Fitting a nanobody to the protein Q9YBD5

The site on the target, UniProt Q9YBD5, mixes acidic and basic side chains with nonpolar ones across helices, strands and loops. A binder must cover nonpolar surface while compensating any charged group it strips of water. All structures and binding effects here are predicted by computation; none has been measured.

Target sequence: MEGEGLLVRKIRSGVVIDHIPPGRAFTMLKALGLLPPRGYRWRIAVVINAESSKLGRKDILKIEGYKPRQRDLEVLGIIAPGATFNVIEDYKVVEKVKLKLPEESQGVLRCPNPTCITRKEREKAVSKMVLVSQDPPAYRCVYCGTTVMGDEIHDLISP

Starting nanobody: EVQLVESGGGVVQPGGSLRLSCAASGFIFSDYAMSWVRQAPGKGPEWVSSIYSSGGRTLYADSVKGRFTISRDNSKNTLYLQMNSLRPEDTALYYCAKDFYSWEKFDYSSQGTLVTVSS

Here is the predicted structure of the unmutated complex.
């Protein structure tokens, strides 16, 4: 071994999300619809509170055979901006993406204000939340001006 | 199975106070925002208040702002609504709901807790 052994075996194909801030791996699974019972279709490994030279501590998520949609990348970027998203083929990283907060969210982050025009089914207005701060993360509804920041943004992800 | 059990309703005079509770099970309570919704006789559901999963921020309908206080205890999986300065128009069946959004498809099958404000 060229050092310490791997906490979880390498996957042949799928996705590895590394450098996840501690405590957010299950939030990602929930938001992607991958928790049991739905998630039993994929082989999933979750490493909680691993050592990280970059973060001190991190979570790691490995999903064998998973092929993410563009919406999934947006959701993941909202939950763990700065995490490393790796596409794996034949045991090798073939694509590496740094997750980031999307500048805009349409339909993924819903406005929490029940009187917002986007909450009225009759009006057919799709939610639009725009990024107004990176640190702390903050989004503002373009229709009613409601602003949400920090971990509370995760409460706005549509089921 | 998600279960929400409301309690604390009763009959009270105008100006009185009540504290409603909602005991939650079947999901990770601390991961979800929560809401209170009410339904007066002969009317559709009306949103009352919501609270973020952290308990750090709250939202209120204009009709209850300043009189009602929503809170939660994530260690007890319990949501609360402190209702002060009650008025006859607050008479309704009160329900709790998971997240900001699920009350929009409100289903009368929930029991709720009845609050009656009359002299």
């Amino acid at each position: 071994m060229e050092g310490e052994g791997l906490l979880v075996r390498k996957i042949r194909s799928g996705v590895v999300i590394d450098h996840i801030p501690p405590g957010r791996a299950f939030t990602m699974l929930k938001a992607l619809g991958l928790l049991p019972p739905r998630g039993y279709r994929w082989r999933i490994a979750v490493v909680i509170n691993a050592e990280s030279s970059k973060l001190g501590r991190k979570d790691i998520l490995k999903i064998e055979g998973y092929k993410p949609r563009q919406r999934d990348l947006e959701v993941l970027g909202i939950i763990a901006p700065g995490a490393t998203f790796n596409v794996i083929e034949d045991y090798k990283v073939v694509e590496k993406v740094k997750l980031k907060l999307p500048e805009e969210s349409q339909g993924v982050l819903r406005c929490p204000n029940p009187t917002c025009i986007t909450r009225k089914e009759r009006e057919k207005a799709v939610s639009k939340m725009v990024l107004v701060s990176q640190d702390p993360p903050a989004y503002r509804c373009v229709y009613c001006g409601t602003t949400v920041m920090g971990d509370e943004i995760h409460d706005l992800i549509s089921p | 199975e998600v279960q929400l059990v409301e309690s604390g309703g009763g009959v009270v005079q105008p100006g009185g106070s009540l504290r409603l509770s909602c005991a939650a099970s079947g999901f990770i309570f601390s991961d979800y925002a929560m809401s209170w919704v009410r339904q007066a006789p002969g009317k559709g559901p009306e949103w009352v208040s919501s609270i973020y999963s952290s308990g750090g921020r709250t939202l209120y309908a204009d009709s209850v702002k300043g009189r009602f206080t929503i809170s939660r205890d994530n260690s007890k999986n319990t949501l609360y609504l402190q209702m002060n300065s009650l008025r006859p128009e607050d008479t309704a069946l009160y329900y709790c709901a998971k997240d900001f959004y699920s009350w929009e498809k409100f289903d009368y099958s929930s029991q709720g807790t009845l609050v009656t404000v009359s002299s």

Numbering runs sequentially along each chain, not by an antibody scheme. Residues belong to the binder unless marked as the target's. Each mutant is built from, and compared with, the best design so far, called the incumbent.

Q: The starting design has no reliable pose, so Y52 and S53 have no assignable partners. How does Y52→N + S53→R alter recognition of the target?

A: Predicted recognition stays equally poor. The mutant also lacks a credible pose, leaving no contacts to interpret, and the start remains the incumbent.

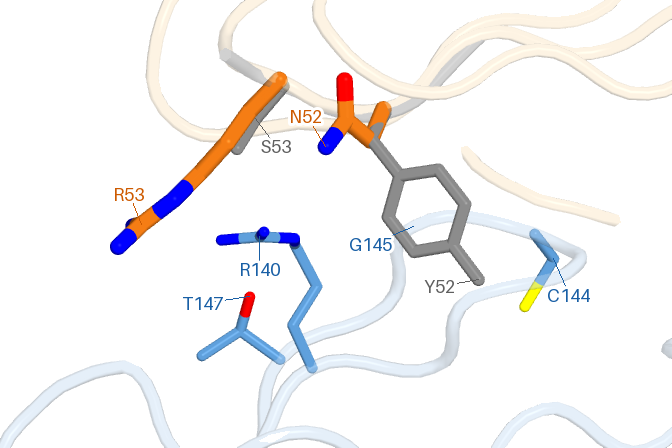
Y52→N + S53→R near target R140, C144, G145 and T147, with the old binder laid onto the new pose, old side chains gray, new ones orange and target residues blue. Dashes in these pictures mark polar contacts in a single prediction; the text counts only contacts that most of the models share.

Q: E104 likewise has no defined partner. Is E104→D beneficial, detrimental or neutral?

A: Neutral, by prediction. Shortening the acidic side chain leaves the binder's placement just as uncertain.

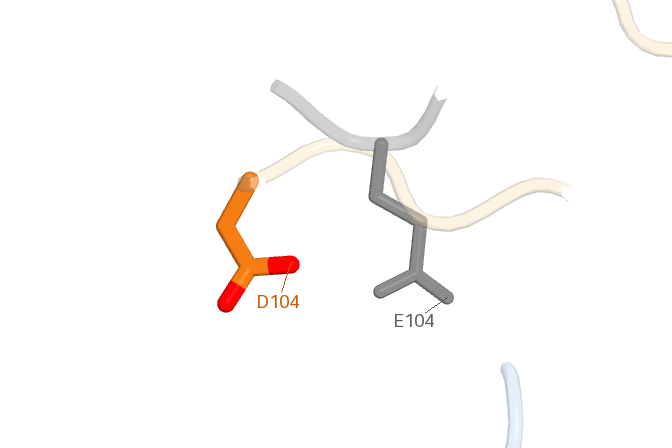
E104→D, with the old binder laid onto the new pose.

Q: Neither D31 nor S102 can be placed against the target. Does the binder bind better with D31→E + S102→V?

A: Yes, far better in the model, and this mutant becomes the incumbent. A pose emerges in which E31 rests against target F26, hydrogen-bonds to target T27 and makes a backbone hydrogen bond with target K30. V102 grazes target R119. Glutamate's extra reach may let it engage this helix, but neither substitution is tested alone.

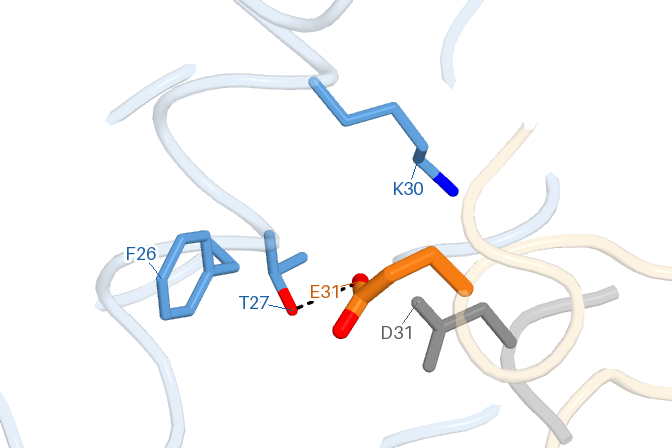
D31→E with target F26, T27 and K30.

Q: V102 only brushes target R119. What does V102→A do to binding?

A: Nothing notable; predicted binding holds steady, and valine stays. A102 has no lasting contact. Elsewhere, gains such as Y52 against target V148 accompany losses such as the salt bridge from D99 to target R110. Valine's extra bulk seems dispensable.

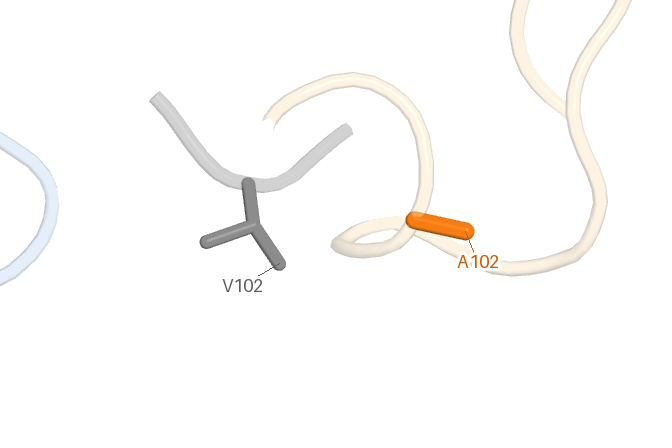
V102→A, with the old binder superimposed on the new pose.

Q: I28 lies against target L35, E31 engages target F26, T27 and K30, and L59 skims target P112. Is I28→F + E31→Y + L59→Y deleterious to binding?

A: No, it is predicted to be neutral, and the incumbent stands. F28 still meets target L35, and Y59 covers target P112 and P114. Y31 keeps its neighbours but trades the hydrogen bond to target T27 for packing. Added nonpolar contact may offset that lost bond.

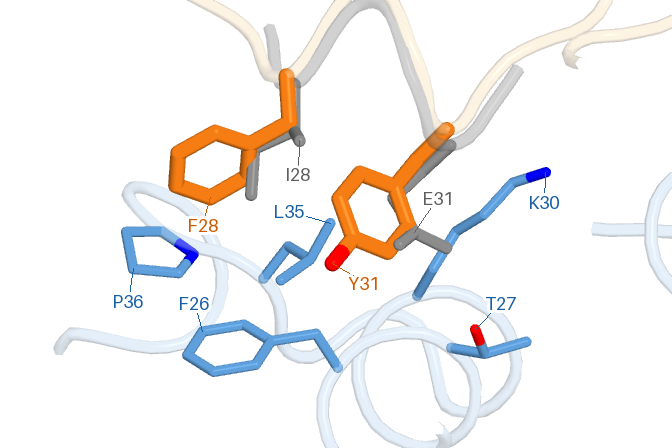
E31→Y + I28→F with target F26, T27, K30, L35 and P36.

Q: I28 contacts target L35, V102 grazes target R119, and F106 and Y108 have no persistent partners on the target. How would you characterise the impact of I28→W + V102→N + F106→H + Y108→R on the bound state?

A: The modelled bound state is stabilised, and all four substitutions carry forward. W28 spreads across target F26, L35 and P36. N102 still only grazes target R119, though W103 now leans on it, while H106 and R108 make no stable contact. The broad indole on a nonpolar patch is a plausible cause, but its share cannot be separated.

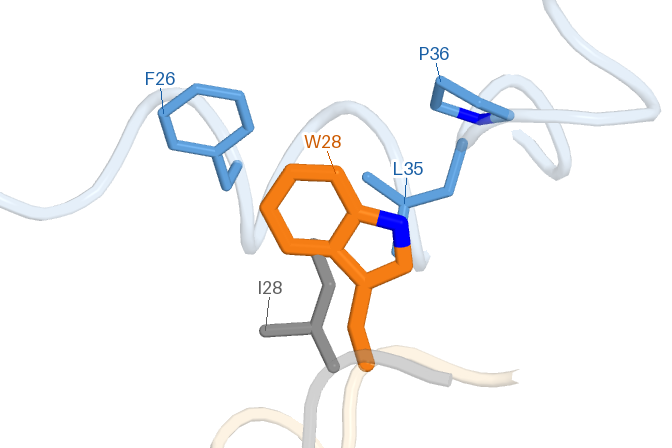
I28→W with target F26, L35 and P36.

Q: A33 just reaches target D155, while E104 lies against target K120 and E121 and hydrogen-bonds to the latter's backbone. How does A33→K + E104→H alter recognition?

A: Predicted recognition worsens greatly, and no dependable pose remains. Lysine may be too large for alanine's space despite the nearby acid, or histidine may disrupt the glutamate's contacts. Both are discarded.

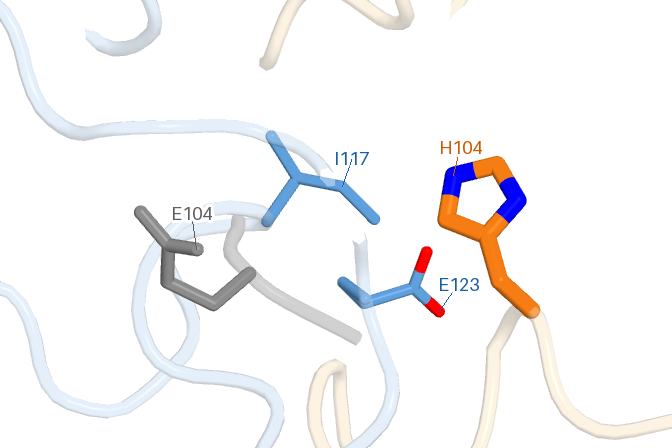
E104→H with target I117 and E123, the old binder laid onto the new pose.

Q: G26 makes no lasting contact with the target. Which label fits G26→E: beneficial, detrimental or neutral?

A: Neutral in the prediction, so glycine stays. E26 finds no partner either, which probably explains why the new charge is tolerated.

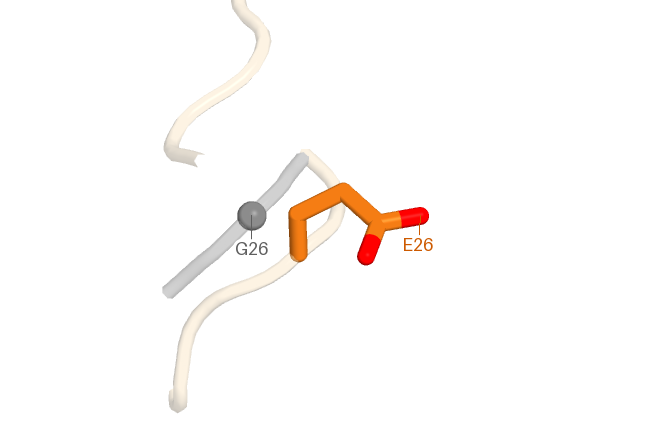
The binder around G26→E.

Q: K98 has no stable target partner, and N102 brushes target R119. Does the binder bind better with K98→A + N102→S?

A: No, it is predicted to bind worse, and the incumbent stands. Neither new residue holds the target. Y101 swaps its backbone hydrogen bond with target R119 for packing, and E104 stops packing against target E121. K98 might support the binding loop's shape, but direct contacts do not explain the decline.

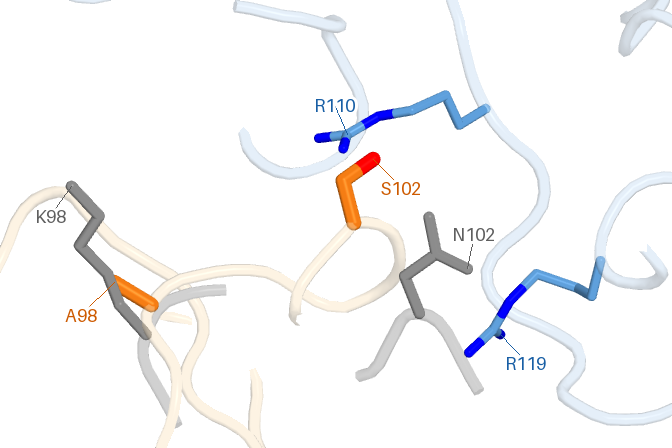
N102→S + K98→A with target R110 and R119.

Q: G55 has no regular contact with the target. What does G55→S do to binding?

A: Computed binding holds steady, so the incumbent is unchanged. S55 touches and hydrogen-bonds to target E152, while other contacts rearrange. An exposed hydrogen bond may gain little over the bonds to water that it replaces.

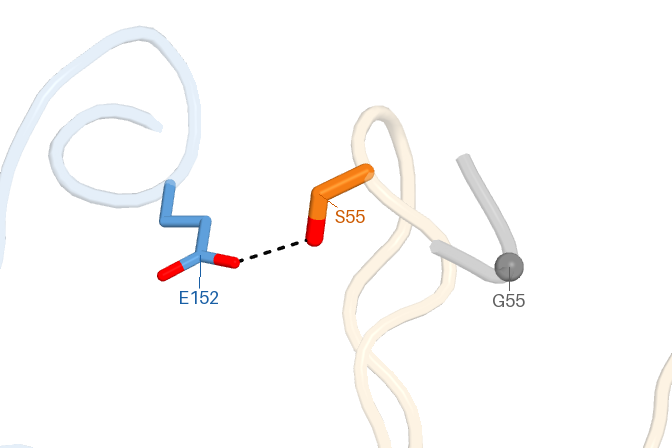
G55→S with target E152, the old binder overlaid on the new pose.

Q: G55 still lacks a partner, and L59 skims target P112. Is G55→S + L59→M deleterious to binding?

A: No; it is predicted to be advantageous, and the pair enters the incumbent. S55 again bonds to target E152, and M59 settles against target P112. Y101 lies against target R110 and bonds to its backbone, while F100 makes a backbone hydrogen bond with target R119. Since serine alone is neutral, methionine appears to supply the gain in this setting, perhaps by flexing to fit the proline ring.

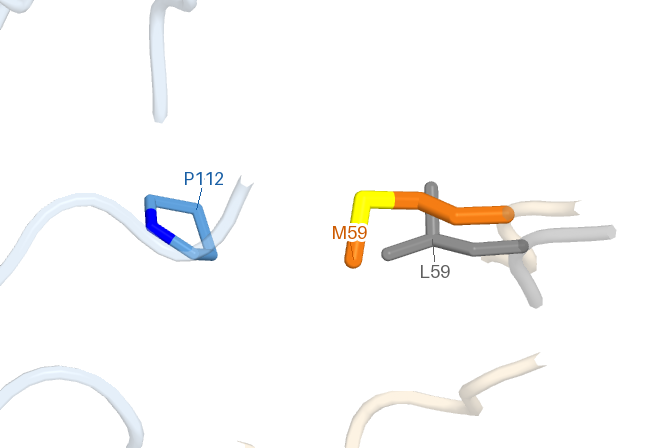
L59→M with target P112.

Q: F27 has no sustained target contact. What impact does F27→Y have on the bound state?

A: The computed bound state is destabilised, so phenylalanine stays. Y27 makes no steady contact either, yet Y101 loses its hold on target R110 and F100 its bond to target R119. The added hydroxyl may act indirectly by shifting the binder's loops.

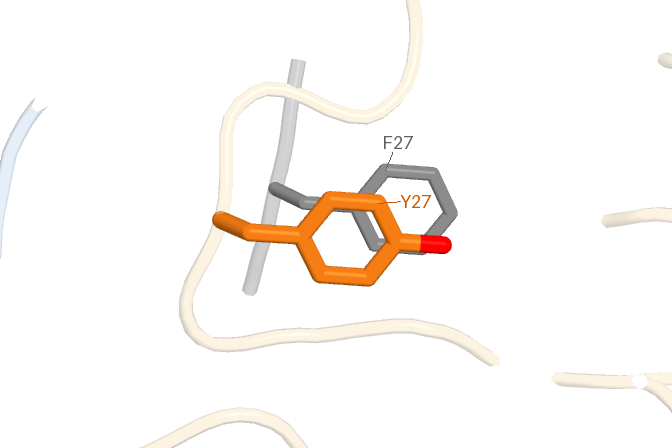
The binder around F27→Y.

Q: M59 rests on target P112, while N102 now has no lasting partner. How does M59→L + N102→S alter recognition?

A: Predicted recognition is essentially unchanged, and the incumbent stays. L59 only skims target P112, and S102 holds nothing. A33 gains a backbone hydrogen bond with target D155, and E104 a salt bridge with target R110. These may compensate, so methionine does not appear essential.

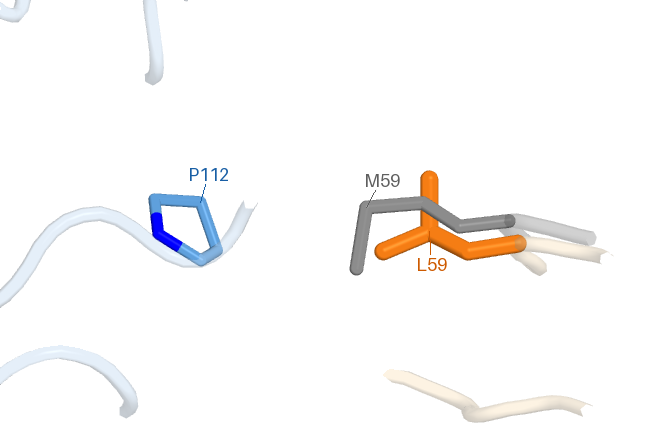
M59→L with target P112.

Q: S55 touches and hydrogen-bonds to target E152. Is S55→M beneficial, detrimental or neutral?

A: Detrimental, by prediction. M55 finds no stable partner, M59 leaves target P112, and Y101 releases target R110. Since glycine is tolerated here, bulky nonpolar methionine beside an acidic surface is a likelier cause than the missing hydrogen bond alone.

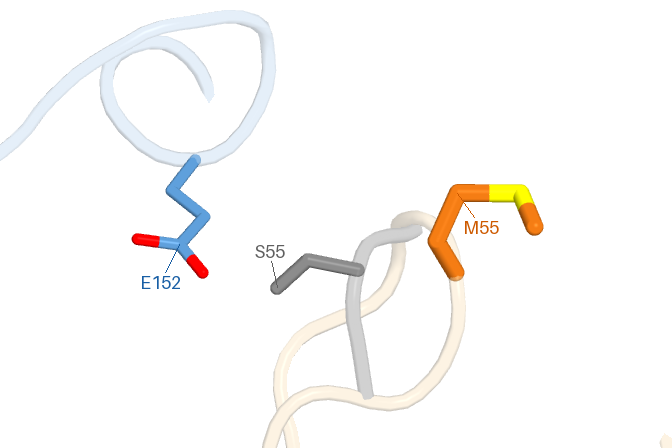
S55→M with target E152.

The best design overall carries I28→W + D31→E + G55→S + L59→M + S102→N + F106→H + Y108→R. It is predicted to bind far better than the start, with moderate confidence in its interface.

Final sequence: EVQLVESGGGVVQPGGSLRLSCAASGFWFSEYAMSWVRQAPGKGPEWVSSIYSSSGRTMYADSVKGRFTISRDNSKNTLYLQMNSLRPEDTALYYCAKDFYNWEKHDRSSQGTLVTVSS

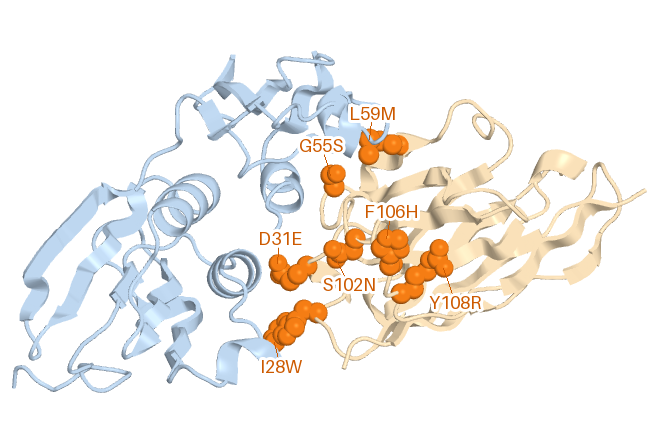
The whole final complex, with the target pale blue, the binder pale orange and side chains that differ from the start as orange spheres.

The predictions favor a broad aromatic at binder position 28 against target F26 and L35, and glutamate at 31 reaching target T27 and K30, although both arrive alongside other substitutions and tyrosine at 31 is tolerated in combination. Target E152 and D155 are met by hydrogen-bond donors at 53 and 55, the ring of Y52 and the positive charge of R57. Target P112 and P114 take nonpolar partners, M59 and W47, while aromatic F100 and Y101 together cover target R110, P112, R119 and L156.

Positions 26 and 102 appear more forgiving. The predictions argue against methionine at 55, tyrosine at 27, and the pairs A33→K + E104→H and K98→A + N102→S. A residue without a target contact is not necessarily free to change.